Nanobody mutations against UniProt Q8WUJ3

The starting design was a 118-residue nanobody (VHH) that could not be placed reliably on its target, a sequence from the protein with UniProt accession Q8WUJ3. All structures here, and the binding outcomes judged from them, were computed rather than measured.

Target sequence: NDFAYIEVDGKKYPSSEDGIQVVVIDGNQGRVVSHTSFRNSILQGIPWQLFNYVATIPDNSIVLMASKGRYVSRGPWTRVLEKLGADRGLKLKEQMAFVGFKGSFRPIWVTLDTEDHKAKIFQVVPIPVVKKKKL

Starting design: QVQLVESGGGLVQPGGSLRLSCAASGFTFSSYWMTWVRQAPGKGPEWIATIYSGGETMRDDSTKGRFTISRDNAKNTLYLQMTSLKPEDTALYYCARGFDEWSPFDYRGPGTQVTVSS

Here is the predicted structure of the unmutated complex.
């Protein structure tokens, strides 16, 4: 299934290219401040664009990620998930959905779902933002 | 200054073996994760393997069992052991330094050419 989007408070953020889509939410106000996609060619080599993007995300941000189509599920880029709160050493399957956090602590709502057919997270974060992720 | 210098490439017959080396200087090698990447003519860069500062490794499935990444922190050297080489492995092989937190890969070497041909 290559249908993928991220939904925040009823607004959908689709992606048109295979790879990873990212939505950043300001954790103080609960507003989406960025929506970006990283196609497979960026993920497969040395992922300068992705690393630089993540490095510039402000602290106290909620970071949503979702796979689209057949994405690059291995390689150095996957370390970004650990930096945003995922458990170390997890192997990604053919689909992934992730709710992460940029900051000095790991909130309990940080969640990674990775499956071969469909990955999905529905999450309410305590800042006044409702997030849905559906593949 | 940060330097990465690859060596050990060359012409090899199919089925052969090579060990590539990447000599590092100008930084605390043991604190950085290190990566091998290759690029064949007319193609984009292809990730091969990464070794983290703690010694854990991650490899691309397509080369699993043939290519092994390792490091010697005492010698500031990264290695790639290649076996069962195929003509499809012909490429420029280079190492790259990763940063320990949010930094992108910031340095790479000039690479060493591997040519697999009879």
């Amino acid at each position: 299934n290559d249908f993928a989007y991220i939904e925040v408070d009823g607004k959908k953020y689709p992606s048109s290219e295979d790879g990873i889509q990212v939505v950043v939410i300001d954790g103080n106000q609960g507003r989406v401040v960025s929506h970006t996609s990283f196609r497979n060619s960026i993920l497969q080599g040395i992922p300068w664009q992705l690393f630089n993007y993540v490095a510039t995300i402000p602290d106290n941000s909620i970071v949503l990620m979702a796979s689209k189509g057949r994405y690059v599920s291995r390689g150095p880029w996957t370390r970004v998930l650990e930096k945003l709160g995922a458990d170390r050493g997890l192997k990604l399957k053919e689909q992934m959905a992730f709710v992460g956090f940029k900051g000095s602590f790991r909130p309990i709502w940080v969640t990674l779902d990775t499956e071969d057919h469909k990955a999905k997270i529905f999450q309410v974060v305590p800042i006044p933002v409702v997030k849905k992720k559906k593949l | 200054q940060v330097q990465l210098v690859e060596s050990g490439g060359g012409l090899v017959q199919p089925g052969g073996s090579l060990r590539l080396s990447c000599a590092a200087s100008g930084f605390t090698f043991s604190s950085y994760w290190m990566t091998w990447v290759r690029q064949a003519p007319g193609k984009g860069p292809e990730w091969i393997a990464t070794i983290y500062s703690g010694g854990e490794t991650m490899r691309d499935d397509s080369t699993k069992g043939r290519f092994t990444i390792s490091r010697d922190n005492a010698k500031n050297t990264l290695y790639l052991q290649m076996t069962s080489l195929k003509p499809e492995d012909t490429a420029l092989y280079y190492c790259a330094r990763g940063f320990d937190e949010w930094s992108p890969f910031d340095y790479r070497g000039p690479g060493t050419q591997v040519t697999v041909s009879s």

Residues were numbered sequentially along each chain, without an antibody numbering scheme. Each candidate was made from, and compared with, the best design so far, called the reference. All mutations were in the binder.

Candidate 1. W33D+E56D+D100S in the binder left predicted binding as poor as before. The mutations replaced a large CDR1 aromatic with an acid, shortened an acid in CDR2 and removed a charge from CDR3. Neither design had a dependable pose from which to read contacts, and the starting design remained the reference.

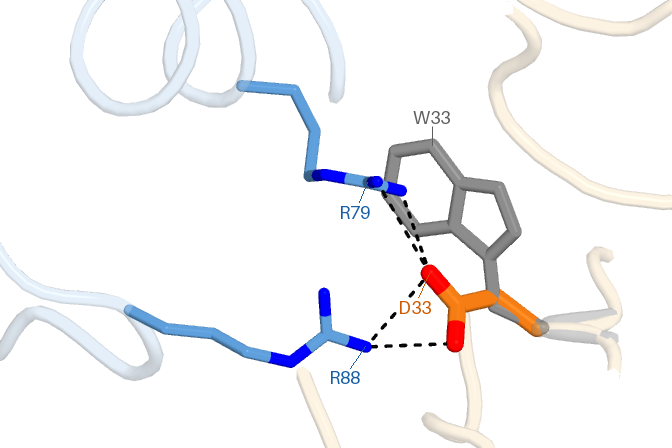
W33D with target Arg79 and Arg88, the old binder laid onto the new pose (old side chain gray, new one orange, target residues blue). Only one of the repeated predictions is pictured each time, with dashes for its possible hydrogen bonds; only those that persist from model to model count as bonds in the text.

Candidate 2. Compared with the reference, the binder carrying T50Y+D100S showed no change in predicted affinity. An aromatic ring in CDR2, together with the loss of the CDR3 charge, still left the nanobody without a settled position. The pair was set aside.

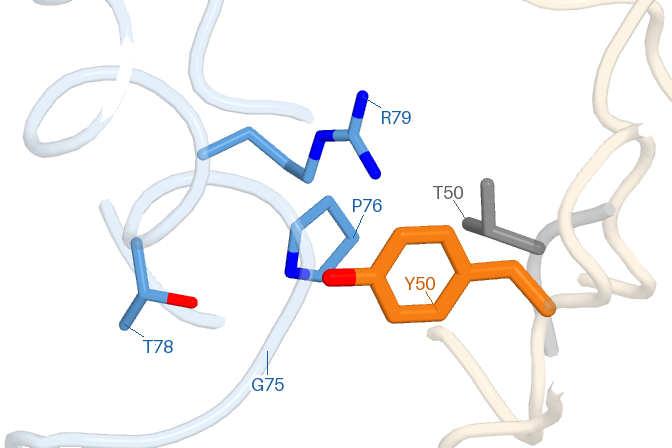
T50Y with target Gly75, Pro76, Thr78 and Arg79.

Candidate 3. The G54S+E56D variant was modelled to be as poor a binder as the reference. Both were modest CDR2 changes, one adding a small polar side chain and the other shortening an acid. No trustworthy pose emerged, and the reference stood.

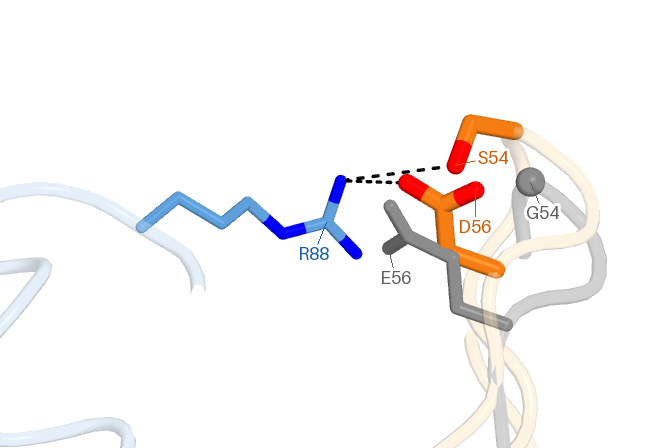
G54S+E56D with target Arg88.

Candidate 4. The W33D+T50Y+D100S variant was predicted to bind far more tightly than the reference, and replaced it. In the pose that appeared, binder Asp33 formed a salt bridge with target Arg79, and binder Tyr50 lay against target Pro76, whose ring suits an aromatic partner. Binder Ser100 made no lasting contact. Only W33D separated this design from candidate 2, so the acid was decisive in that background, plausibly by anchoring the arginine. Whether T50Y was also required stayed open, because candidate 1, which lacked it, carried E56D as well.

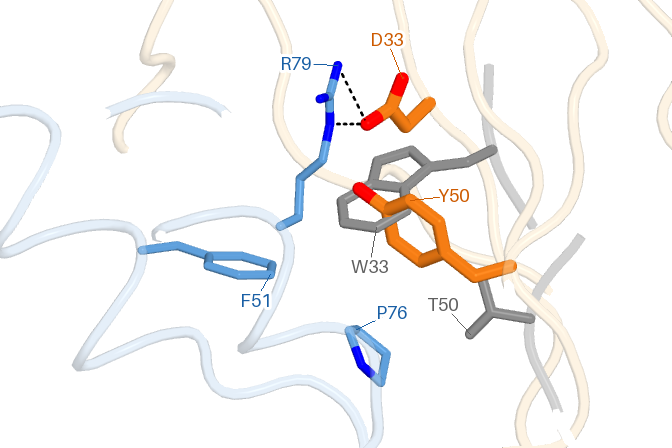
W33D+T50Y with target Phe51, Pro76 and Arg79.

Candidate 5. Y32H+F99W+S100D+P104Y weakened predicted binding and was dropped. In the reference, binder Phe99 rested against target Phe51, Arg79, Val80 and Lys83, and binder Pro104 against target Asn52 and Ala55, while binder Tyr32 and Ser100 had no steady partners. The variant lost its reliable pose, and no single mutation could be blamed.

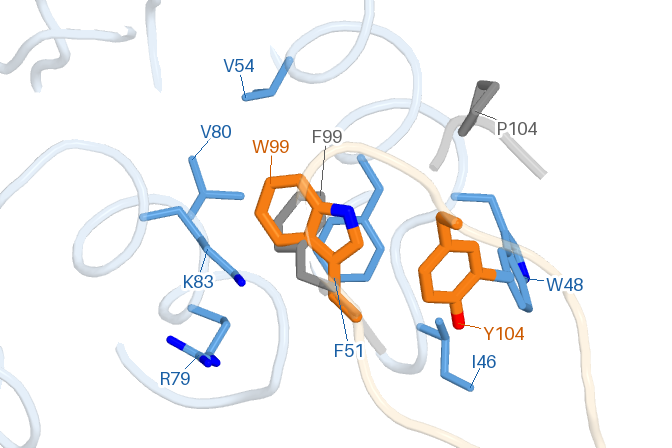
F99W+P104Y with target residues including Trp48, Phe51, Val80 and Lys83.

Candidate 6. Relative to the reference, the binder carrying E56D+F99L+S100D showed a large loss of predicted affinity. Binder Glu56 had formed a salt bridge with target Arg88, and binder Phe99 had covered the patch around target Phe51 and Val80. A shorter acid and a smaller nonpolar side chain may have reached these partners less well, but the new pose was too uncertain to tell. S100D was also suspect, being shared with candidate 5. The reference was kept.

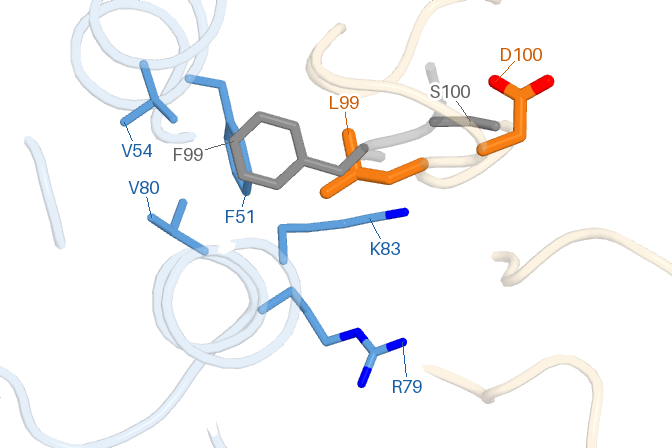
F99L+S100D with target Phe51, Val54, Arg79, Val80 and Lys83.

Candidate 7. The F99W+W102K variant was computed to be a better binder and became the reference. Binder Trp99 kept the phenylalanine's contacts with target Phe51, Arg79 and Lys83, lost Val80, and reached Val54 and Ala55. Binder Trp102 had leaned on target Val54, Lys83 and Lys102, whereas the lysine replacing it found no stable partner. The broader ring at position 99 seemed to take over some of that nonpolar surface, although the two mutations were not tested separately.

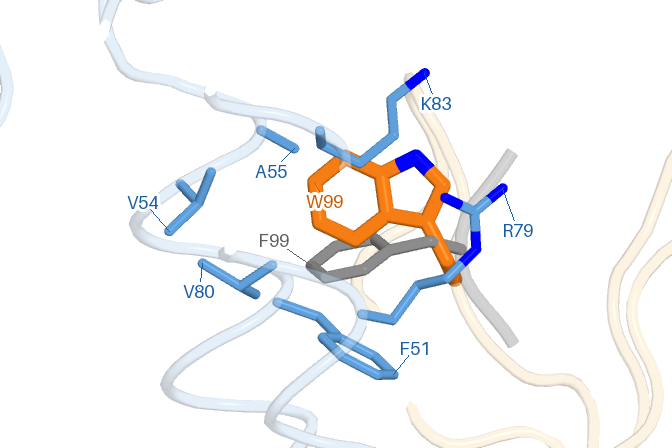
F99W with target Phe51, Val54, Ala55, Arg79, Val80 and Lys83.

Candidate 8. The Y52D variant was predicted to bind less tightly than the reference and was not kept. Binder Tyr52 had packed against target Arg79, Glu82 and Arg88 and hydrogen-bonded to Glu82. Asp52 made only a salt bridge to Arg88, while the bridges from binder Glu56 to target Arg88 and binder Asp60 to target Arg74 disappeared. Some new packing elsewhere did not compensate. The aspartate probably just displaced Glu56 as the arginine's partner, at the cost of a well-placed ring.

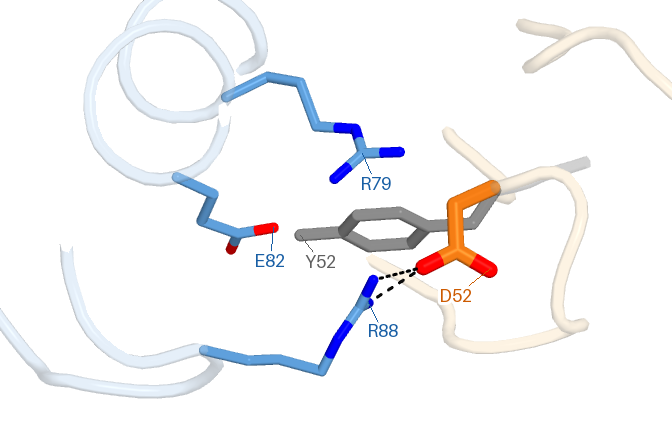
Y52D with target Arg79, Glu82 and Arg88.

Candidate 9. S53D+P104Y left predicted binding about as it was. Binder position 53 had no steady contact before or after. Where binder Pro104 had touched target Asn52, Tyr104 also reached target Phe51 and made a backbone hydrogen bond with Asn52. Binder Tyr107 gained packing on target Ile46 and Trp48, but binder Asp106 left Trp48 and binder Asp60 lost its bridge to target Arg74. Gains and losses apparently cancelled, and the reference stayed.

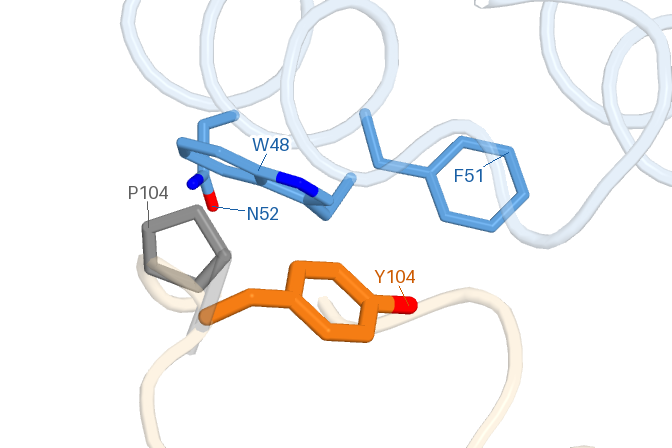
P104Y with target Trp48, Phe51 and Asn52.

Candidate 10. Compared with the reference, the binder carrying T35I showed a gain in predicted affinity and was carried forward. Binder Thr35 had made no persistent contact, whereas Ile35 packed against target Pro76. Binder Met58 also reached that proline, and binder Ala96 and Arg108 met target Trp48. Exchanging a hydroxyl for extra hydrocarbon likely improved the nonpolar fit around Pro76.

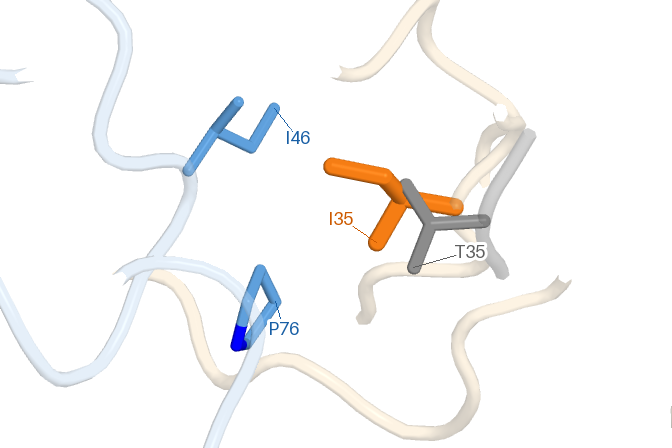
T35I with target Ile46 and Pro76.

Candidate 11. The S31D+P104Y variant was modelled to be about as good a binder as the reference. Neither position held a steady target contact before or after, which may explain the indifference. Packing of binder Tyr94 on target Ile46 and binder Ala96 on target Trp48 was lost without evident cost. Neither mutation was adopted.

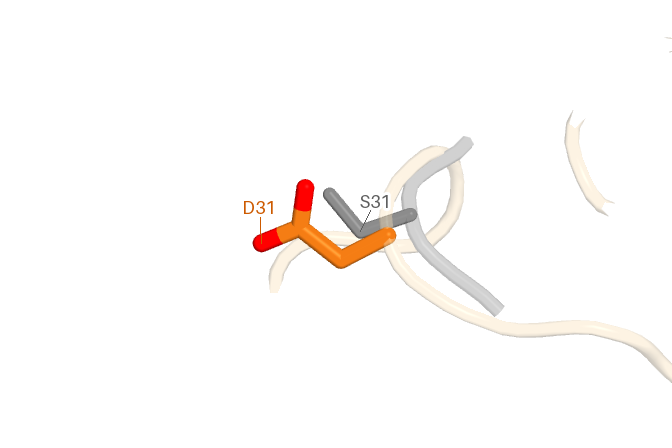
S31D, with no target residue near enough to be drawn.

Candidate 12. The Y32H+G54S variant was predicted to bind less tightly than the reference and was discarded. Binder position 32 remained without a regular partner, and Ser54 only grazed target Arg88, where the glycine had made no steady contact. Elsewhere, binder Met58, Arg59 and Tyr94 lost interactions with target Pro76, Arg74 and Ile46 respectively, while other contacts formed. The mutated residues' own contacts did not explain the decline.

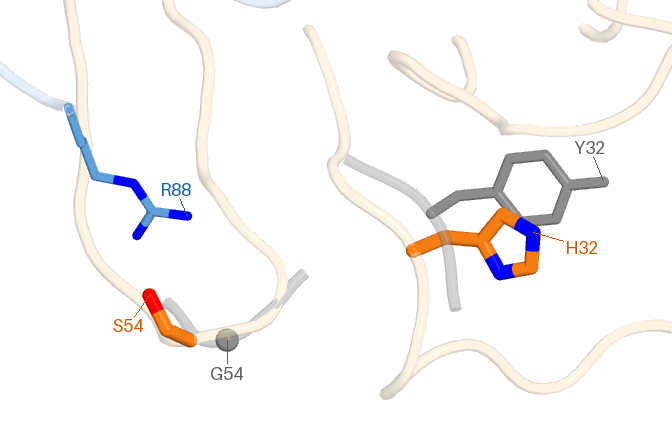
Y32H+G54S with target Arg88.

Candidate 13. R59Q+F105V+D106W weakened predicted binding, so the reference was retained. Binder Phe105 had packed against target Trp48, Phe51, Asn52 and Ala55, with a backbone hydrogen bond to Trp48, but Val105 merely brushed Asn52. Binder Gln59 lacked the backbone hydrogen bond that Arg59 had made with target Arg74. Binder Trp106 kept the aspartate's contact with target Trp48 and added Ile46. Removing the ring from this largely nonpolar helical face was a plausible cause, though it was not isolated.

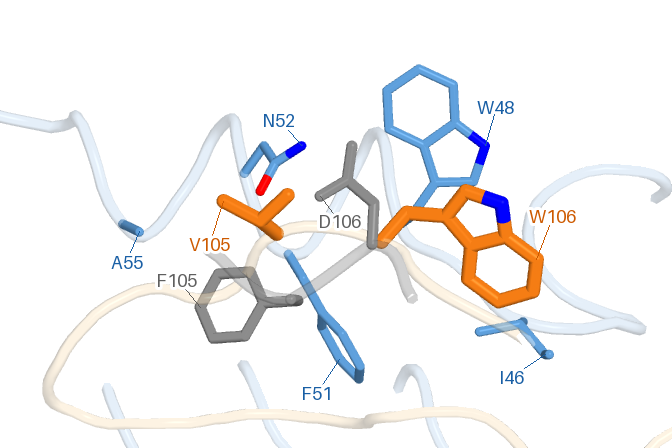
F105V+D106W with target Ile46, Trp48, Phe51, Asn52 and Ala55.

Candidate 14. Against the reference, which now included Ile35, the binder carrying S53D+P104Y showed a loss of predicted affinity. Binder Asp53 again had no partner. Unlike the unengaged proline, binder Tyr104 packed on target Trp48, Phe51 and Asn52 and hydrogen-bonded to Trp48. However, amid other shifts, binder Arg59 lost its backbone hydrogen bond to target Arg74, and binder Tyr94 and Ala96 lost their packing. The same pair had been neutral in candidate 9, suggesting that its effect depended on the fit established with Ile35.

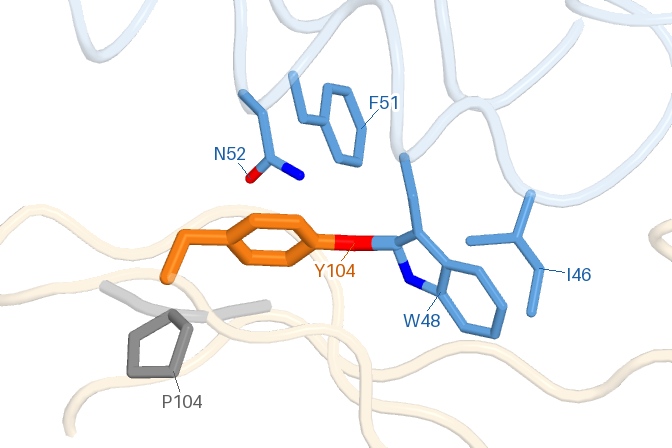
P104Y with target Ile46, Trp48, Phe51 and Asn52.

The best design overall was candidate 10, carrying W33D+T35I+T50Y+F99W+D100S+W102K. It was predicted to bind far better than the starting design, with moderate confidence in the modelled interface.

Final design: QVQLVESGGGLVQPGGSLRLSCAASGFTFSSYDMIWVRQAPGKGPEWIAYIYSGGETMRDDSTKGRFTISRDNAKNTLYLQMTSLKPEDTALYYCARGWSEKSPFDYRGPGTQVTVSS

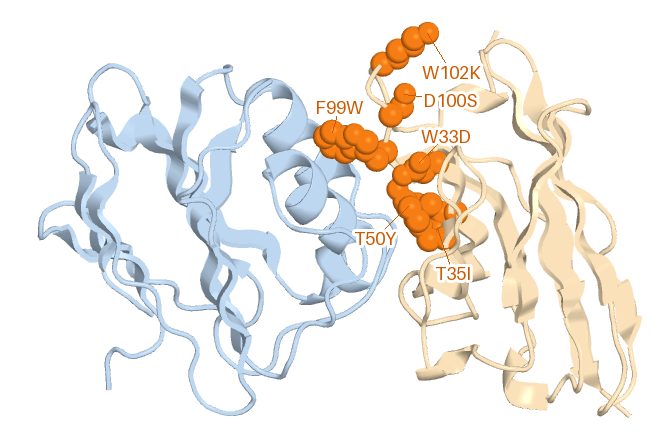
The whole final complex, with the target pale blue, the binder pale orange and side chains that differ from the start as orange spheres.

For this target, the predictions favored a binder with a nonpolar center flanked by acids. Binder Trp99 and Phe105 laid large aromatic rings on the helical surface formed by target Trp48, Phe51, Val54, Ala55 and Val80. Binder Ile35, Trp47, Tyr50 and Met58 surrounded target Pro76 with aliphatic and aromatic groups, while framework Val37 and Tyr94 covered target Ile46. Binder Asp33, Glu56 and Glu101 paired with target Arg79, Arg88 and Lys83 respectively, and binder Tyr52 supplied both packing and a hydrogen bond to target Glu82. The clearest single-position evidence supported an acid at binder position 33, isoleucine at 35 and tyrosine at 52.

The predictions disfavored trading binder Tyr52 for aspartate, as well as combinations that shrank the aromatics at 99 or 105, restored Asp100, or paired Y32H with G54S. No combination containing P104Y improved predicted binding, even when the tyrosine made new contacts, so preserving the existing packing was favored over adding bulk there.